# Tyrosines, a loop arginine and a shallow pocket: a nanobody against an isochorismatase-like protein

The target is an isochorismatase-like domain-containing protein from Ktedonobacterales, and the binder is a 115-residue nanobody (VHH).

Target sequence: MSTETKRAILDPITPENAVLLIIDQQEGLFSRISQPERTRANLLALAHVSRMLGVPAVMTTVLSAGSNGPQLADLGEIFANQPIIDRTLIDAWKEPRVKEAIMETGRKKVIIAGTGFEVCAQIPALSSVAEGYDTYVVLDACGLFSPSPSIAAISRLSQAGVALVDTRPLVLAMMADNAHPRAREIYATLPAGLVRMDSASVS

Starting nanobody sequence: QVQLVESGGGLVQAGGSLRLSCAASGFTFSSDTMYWYRQAPGKEREWVAAISKDGSTTEYADSVKGRFTISRDNAKNTVYLQMNSLKPEDTAVYYCYVRRRRAYWGQGTQVTVSA

The two are predicted to dock like this:
Amino acid sequence: MSTETKRAILDPITPENAVLLIIDQQEGLFSRISQPERTRANLLALAHVSRMLGVPAVMTTVLSAGSNGPQLADLGEIFANQPIIDRTLIDAWKEPRVKEAIMETGRKKVIIAGTGFEVCAQIPALSSVAEGYDTYVVLDACGLFSPSPSIAAISRLSQAGVALVDTRPLVLAMMADNAHPRAREIYATLPAGLVRMDSASVS
Amino acid sequence: QVQLVESGGGLVQAGGSLRLSCAASGFTFSSDTMYWYRQAPGKEREWVAAISKDGSTTEYADSVKGRFTISRDNAKNTVYLQMNSLKPEDTAVYYCYVRRRRAYWGQGTQVTVSA
């Protein structure tokens, strides 16, 4: 059991200690993932609540002028006043502009939602842990190119101390209190059934 | 200051053609990838086409490949969408789009394809 796993358990995630890293959530890629409507709904809920709670976001795409297409337009509207860092590198964490944007926040926890889960979310998650970050991957907000998430990726991420989470429990943990001034708005943003229910039993 | 103004929409019979234009101002047009999106009633906006800053790379959503052609004229700060073999499901408001420091959308032009 890694030291990073114990840190995540003992040092709870808050809106003040986290940065959201949105990776390759792109129109052309979404035409090819499994359950794109469900993944998009979870991703938008994650983005909306993160913005409501004041969690900074860093956004990146891969080859957005090509067949991957631009970032999802509705996602881009949530963070309408910030740039999207387009890159060619597979590992978004190795793009200097992305890494600098994360470092500028001063945050020690990174929340990753990326498409595809097995490559564009997993690889930067491992790189961020290697550099001392407490890393969370929001599985139900990641695009999958297969009917269910890779067991190999889940095992590797877990062994590296990455917290694999779902949107609803993560954002409610960050809200922390039902007395939160925006709690009603936050709950209204989380429609029923946002948690992936049958990733192991449906194709 | 960024402005995108679409034109060329209208009513057309299935199988017909239309050419949309998007006049751009307020930024260095030749430095940015340009996109077309569309939005059918009651649906989310959907990506249609992309063209790189120098026009050398174009890409299309699967639903329009082979029927639509995106092009640009950097001397006129204009991006075009030639739409051929139109179908009723192409009925939508068409928007041009650029993402610079932020998202910029045109006001849209209506395309209606009757059966």

Nothing here was measured: every structure and every binding outcome is the output of a computation. Numbering is sequential along each chain, so the nanobody numbers do not follow an antibody scheme.

The target site discussed here is built mostly from loops. One stretch runs from S64 to Q71 and is rich in small residues (A65, G66, S67, G69) with P70 near its end. A second, F79 to I84, includes N81, Q82 and P83. Helical residues E27, G28, A73, G76 and E77 complete the surface, with M59 from a strand. It offers small nonpolar patches, exposed backbone and two acidic side chains.

The starting nanobody has no reliably predicted placement on the target, so no contacts can be assigned to its residues. Each step below is compared with the parent sequence, meaning the best design up to that point.

## Step 1: Y35K/T57I

Y35 lies in CDR1 and T57 in CDR2. The pair swaps an aromatic residue for a charged one and a small polar residue for a greasy one. The double mutant is inferior by the score, and the parent sequence stays as it was. The variant has no dependable placement either, so contacts cannot explain the result.

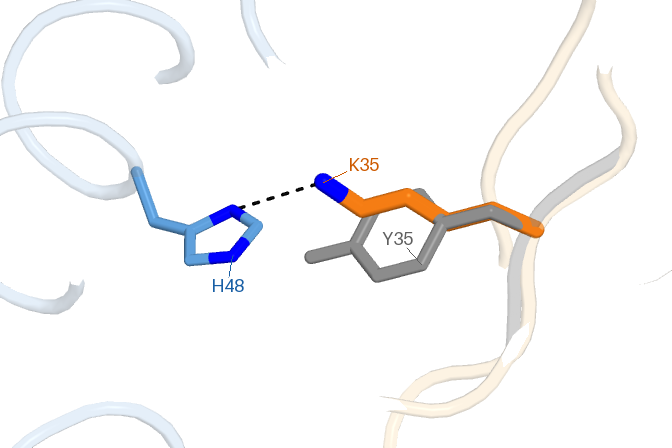
Y35K close-up with target residue H48 (old side chain gray, new one orange, target blue), the old binder laid onto the new pose. Dashes in these pictures mark polar contacts in a single prediction; only those that persist from model to model count as bonds in the text.

## Step 2: Y35K/R101Y

The lysine at 35 is tried again, now with R101Y in CDR3, which trades a long positive side chain for an aromatic one. No contacts are known for either parent residue. The model makes this variant less likely to bind, and the parent sequence is kept. Its placement is again uncertain, leaving no structural reason to offer.

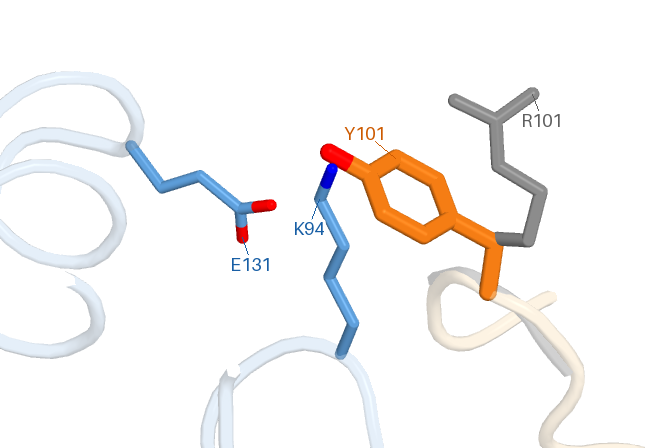
R101Y close-up with target residues K94 and E131, the old binder laid onto the new pose.

## Step 3: T57V/R101Y

Here Y35 is left alone. T57V puts a branched hydrophobic residue in CDR2, alongside the same R101Y. The combination is computed to be unfavorable relative to the parent sequence, which is retained. R101Y has now been in two losing pairs, but it has not been tested alone, and neither pair is placed with confidence.

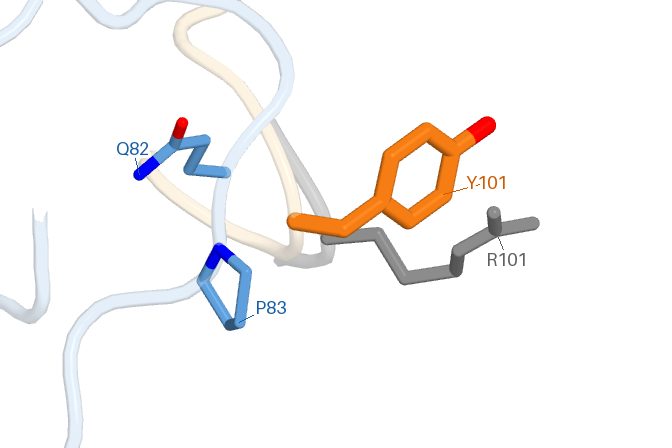
R101Y close-up with target residues Q82 and P83.

## Step 4: Y35D/R101S/R102V

This triple substitution puts an acid at 35 and removes two neighboring positive charges from CDR3. By the score it is inferior, so none of the three is carried forward. With no trustworthy interface before or after, the loss cannot be assigned to any one of them.

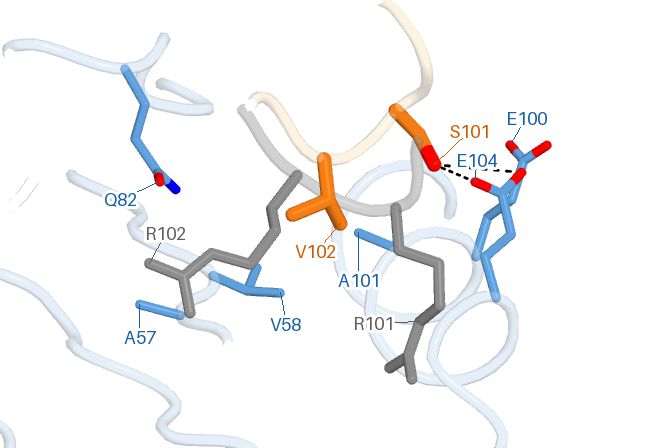
R101S and R102V close-up with target residues A57, V58, Q82, E100, A101 and E104, the old binder laid onto the new pose.

## Step 5: T57I/R99Y

T57I returns, paired with R99Y at the start of the CDR3 arginine run. Neither parent residue has an assigned contact. This variant is far superior by the score and becomes the new parent sequence, carrying I57 and Y99.

A confident interface now appears. I57 packs against the target's A65. Y99 packs against G76, Q82 and I84, and its side chain hydrogen-bonds to the backbone of Q82. A likely reason is that tyrosine combines an aromatic face with a polar hydroxyl, suiting a surface that is part nonpolar and part exposed backbone. The two substitutions are not separated, though T57I did not rescue the Y35K variant in Step 1.

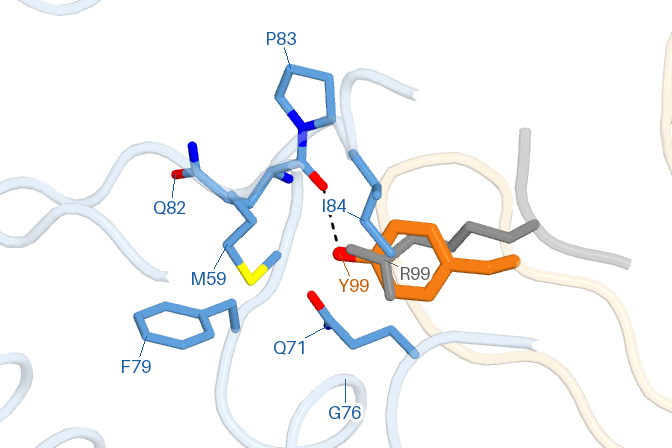
R99Y close-up with target residues M59, Q71, G76, F79, Q82, P83 and I84.

## Step 6: Y35R/Y99W/A103V

In the new parent sequence, Y35 hydrogen-bonds to both the side chain and the backbone of S64 and packs on P70. Y99 makes the contacts just described, and A103, also in CDR3, packs on E77. All three are replaced at once. The triple mutant is far less likely to bind, by the model, and the parent sequence stands.

The confident placement disappears. Tryptophan keeps an aromatic ring at 99 but lacks tyrosine's hydroxyl, while arginine brings charge to 35; either could contribute, and the trial cannot say which does.

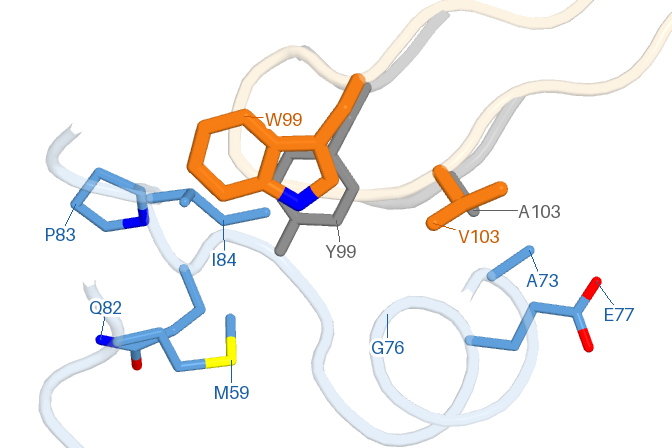
Y99W and A103V close-up with target residues M59, A73, G76, E77, Q82, P83 and I84, the variant laid onto the earlier design's pose.

## Step 7: Y35L/Y99D

The same two tyrosines are changed, to leucine at 35 and aspartate at 99. Their contacts at the outset are those of Step 6: S64 and P70 for Y35, and G76, Q82 and I84 for Y99. The result is computed to be far more unfavorable than the parent sequence, which is kept. Again no confident interface survives. Leucine cannot hydrogen-bond through its side chain, and aspartate has no aromatic surface, so both changes plausibly hurt.

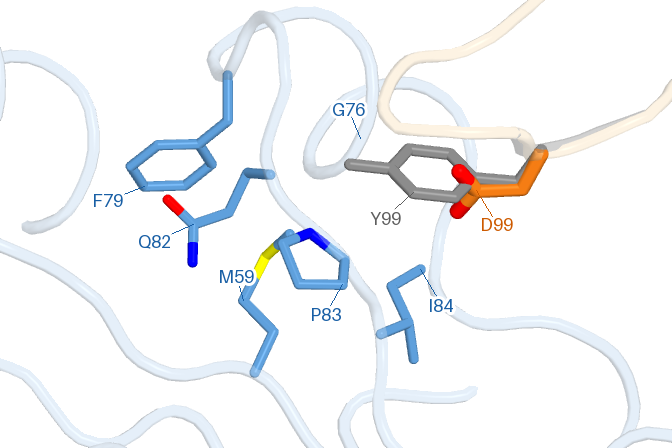
Y99D close-up with target residues M59, G76, F79, Q82, P83 and I84, the variant laid onto the earlier design's pose.

## Step 8: T33N/R101S

T33 in CDR1 packs on A65. R101 pairs backbone to backbone with N81 and Q82, while its side chain hydrogen-bonds to N81 and packs on N81 and P83. Substituting both gives a variant that is superior by the score, and N33 and S101 enter the parent sequence.

N33 now hydrogen-bonds to S64. S101 keeps the backbone pairing but loses the side-chain hydrogen bond and the P83 contact, and Y99 no longer packs on Q82. The gain may therefore come from N33, whose amide suits a polar serine, but the pair was not split.

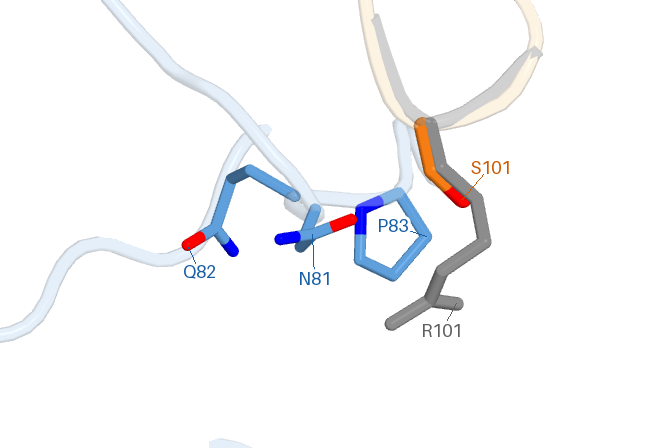
R101S close-up with target residues N81, Q82 and P83.

## Step 9: T58Y/S101R

T58 in CDR2 has no steady contact with the target, and S101 holds N81 and Q82 mainly through its backbone. This step introduces Y58 and restores arginine at 101. By the model, the variant is more likely to bind, and both residues are carried forward.

R101 regains its hydrogen bond to N81 and its packing on P83, and Y99 again packs on Q82. Y58 only grazes A65. The contacts favor the longer, polar arginine as the main contributor, although Y58 may also help.

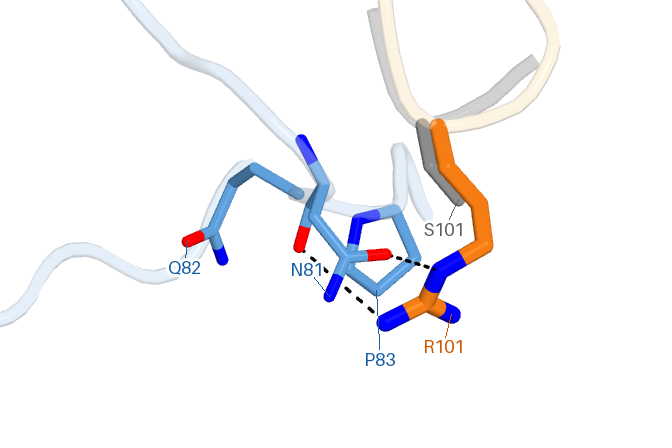
S101R close-up with target residues N81, Q82 and P83.

## Step 10: N33F/A50I

In this parent sequence N33 sits lightly against S64 and A65, while A50 in CDR2 packs on A65. Both become larger and more hydrophobic. The variant is far inferior by the score, and N33 and A50 are retained.

The nanobody is predicted in a different place, with F33 packing on M52 and E185 and I50 on R184 and E185. Added bulk at one or both positions may be incompatible with the original close fit.

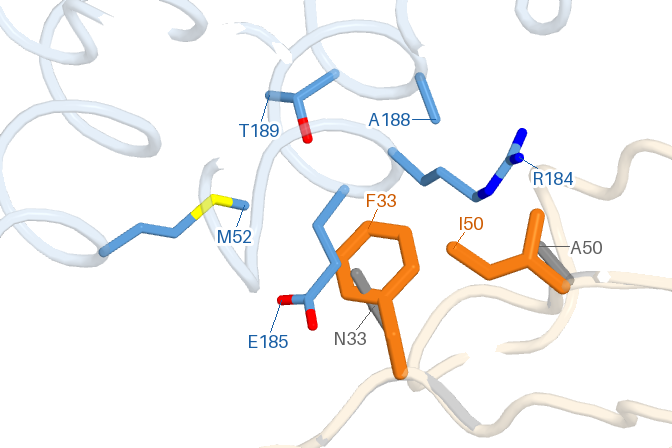
N33F and A50I close-up with target residues M52, R184, E185, A188 and T189, the old binder laid onto the new pose.

## Step 11: Y35W/Y58L

Y35 still bonds to S64 and packs on P70, and Y58 still makes only slight contact with A65. With tryptophan and leucine in their places, the design is computed to be unfavorable against the parent sequence, which does not change.

W35 keeps the hydrogen bond to the S64 backbone and packs on S64 and P70, but loses the bond to the S64 side chain. L58 has no steady contact. Either small loss could matter.

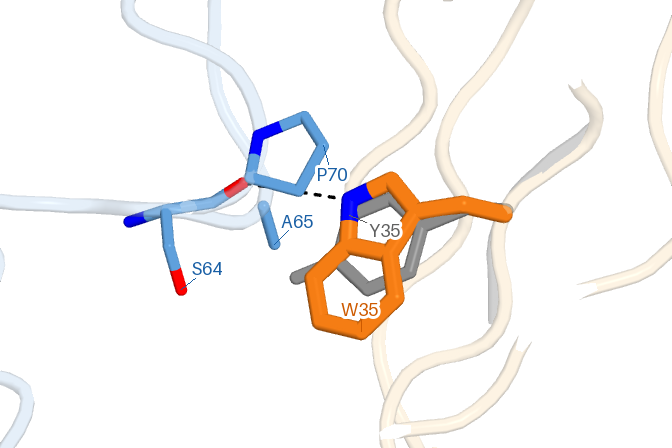
Y35W close-up with target residues S64, A65 and P70.

## Step 12: Y35V/I51F/R102I

Y35 has its usual contacts with S64 and P70, I51 in CDR2 lightly meets A65, and R102 in CDR3 packs on A80. Changing all three makes binding far less likely, by the model, and the parent sequence is kept. The confident interface is gone. Valine cannot replace the tyrosine's side-chain hydrogen bonds, but the other two changes may share the blame.

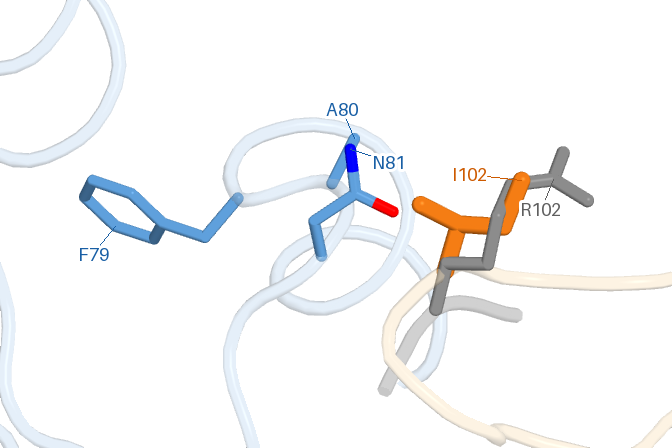
R102I close-up with target residues F79, A80 and N81.

## Step 13: Y35M/R101Q

This pair alters Y35, at S64 and P70, and R101, which holds N81, Q82 and P83. It is far inferior by the score, so both parent residues stay.

M35 retains P70 but loses both hydrogen bonds to S64. Q101 keeps the backbone pairing and the packing on N81 and P83, without the side-chain bond to N81. Contacts also vanish elsewhere: Y37 with P70, W47 with G28, and A50 with A65. The lost polar contacts are a reasonable explanation, shared between the two sites.

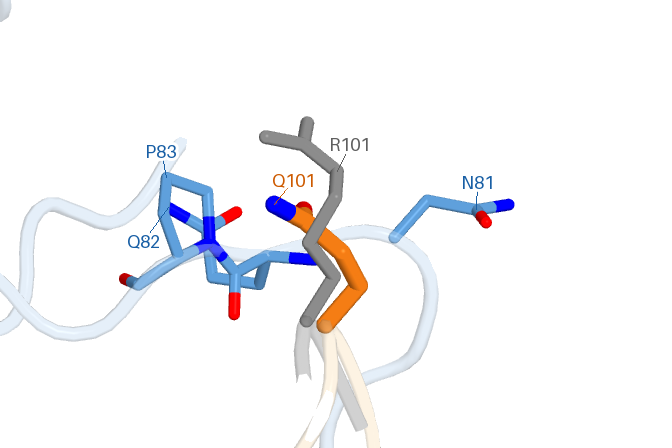
R101Q close-up with target residues N81, Q82 and P83.

## Step 14: A50P/I57A

A50 and I57 both pack on A65. Proline and alanine replace them, and the variant is less likely to bind, by the model; the parent sequence holds. Both new residues still pack on A65, so the contact pattern does not explain the drop. Alanine does offer less hydrophobic surface than isoleucine, which may play a part.

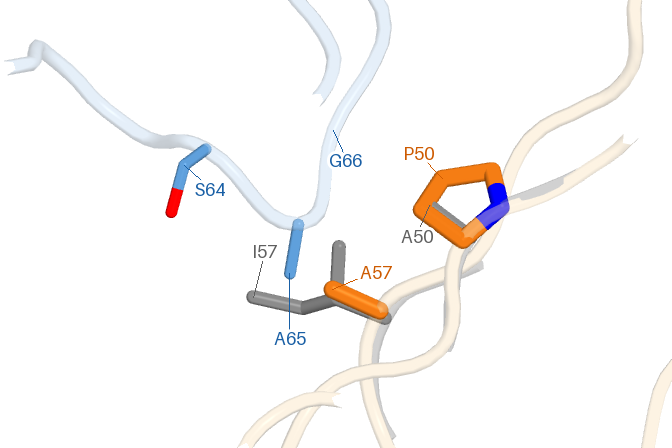
A50P and I57A close-up with target residues S64, A65 and G66.

## Step 15: Y35W/S52D/I57V

Tryptophan returns at 35, where Y35 bonds to S64 and packs on P70. With it come S52D, at a CDR2 position that only brushes A65, and I57V, where isoleucine packs on A65. The score is essentially unchanged, and the parent sequence is not replaced.

W35 again keeps the S64 backbone bond and the P70 packing, D52 still brushes A65, and V57 still packs there. The similar contacts fit the similar score, though opposing effects could be hidden within the trio.

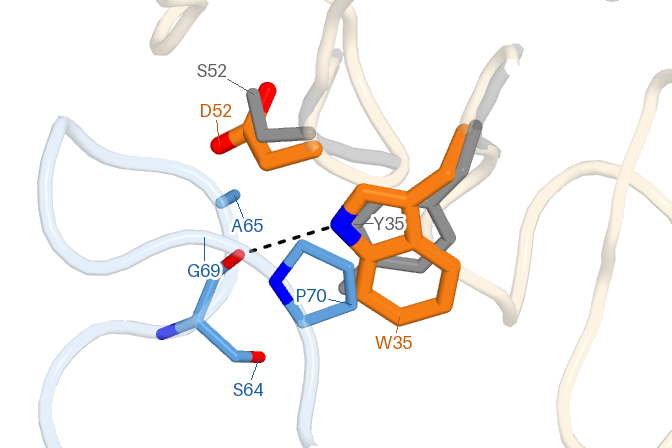
Y35W and S52D close-up with target residues S64, A65, G69 and P70.

## Step 16: D32N/K53D/A103N

D32 in CDR1 and K53 in CDR2 have no steady contact with the target, while A103 packs on E77. The triple substitution is computed to be favorable over the parent sequence, and N32, D53 and N103 are all adopted.

N32 and D53 remain without steady contacts. N103 hydrogen-bonds to the backbone of A73 and packs on G76. Nearby, Y99 gains P83 but loses Q82, R101 gains packing on Q82, Y37 loses A73, and R45 loses its salt bridge with E77. The new polar contact from N103 is the clearest candidate for the gain, but the other two changes cannot be excluded.

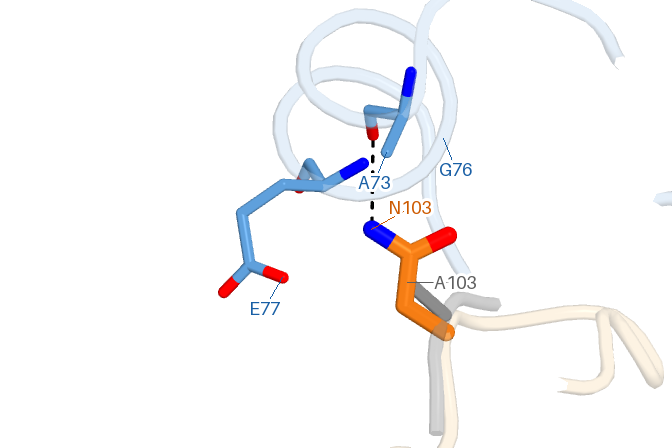
A103N close-up with target residues A73, G76 and E77.

## Step 17: Y35I/Y58L

Y35, still bonded to S64 and packed on P70, becomes isoleucine, and Y58, lightly against A65, becomes leucine. The model makes this variant far less likely to bind, and the parent sequence remains in place. No confident interface is left. Isoleucine, like the other aliphatic residues tried at 35, cannot form the tyrosine's side-chain hydrogen bonds, which probably contributes.

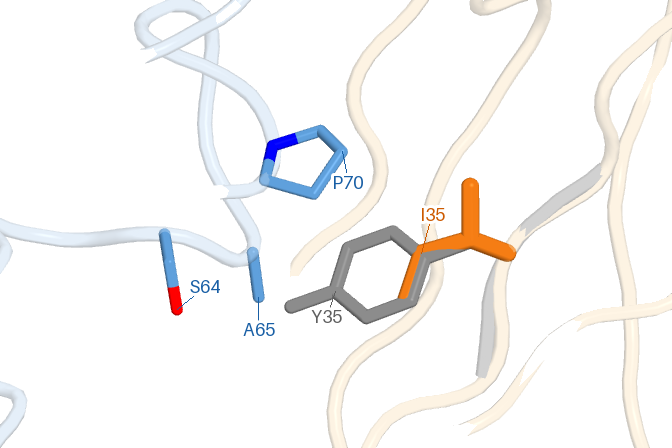
Y35I close-up with target residues S64, A65 and P70, the variant laid onto the earlier design's pose.

## The final design

The best design is the one from Step 16. It differs from the start by D32N, T33N, K53D, T57I, T58Y, R99Y and A103N, and it is far superior to the start by the score, with a confidently predicted interface.

Final nanobody sequence: QVQLVESGGGLVQAGGSLRLSCAASGFTFSSNNMYWYRQAPGKEREWVAAISDDGSIYEYADSVKGRFTISRDNAKNTVYLQMNSLKPEDTAVYYCYVYRRRNYWGQGTQVTVSA

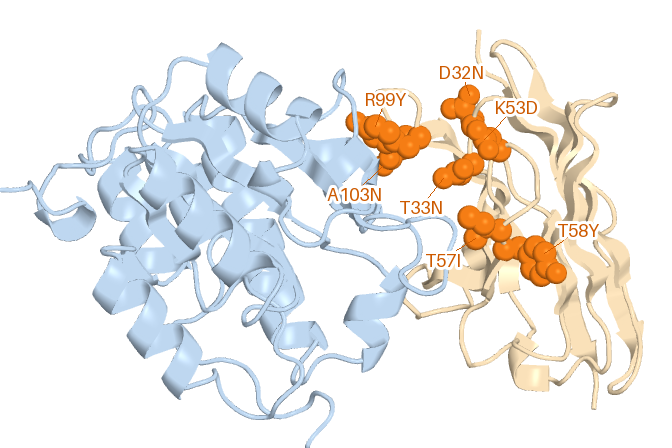
The whole final complex, target pale blue and binder pale orange, with the side chains that differ from the start shown as orange spheres.

## What this target wants from a binder

The predictions favor a tyrosine at 35, able to hydrogen-bond to S64 while packing on P70. Tryptophan keeps part of that role and was neutral in one combination. Charged and aliphatic replacements all accompanied losses, always with other changes.

They also favor a tyrosine at 99, packed among G76, P83 and I84 and bonded to the Q82 backbone; arginine, tryptophan and aspartate there all belong to weaker designs. At 101, arginine looks best for N81 and Q82. Serine was tolerated in one improving pair, but the return to arginine accompanied a further gain. At 103, asparagine is promising because it reaches the A73 backbone.

Around A65, the predictions favor a small residue at 50 and a modest hydrophobic one at 57, where isoleucine and possibly valine serve. Framework residues Y37, W47 and W105 add aromatic surface over E27, P70 and A73, and are worth preserving.

What to avoid is bulk at 33 and 50 together, loss of the polar groups facing S64 and N81, and an acid in place of Y99. The value of N32, D53 and Y58 remains open, since contacts give them little or no visible role.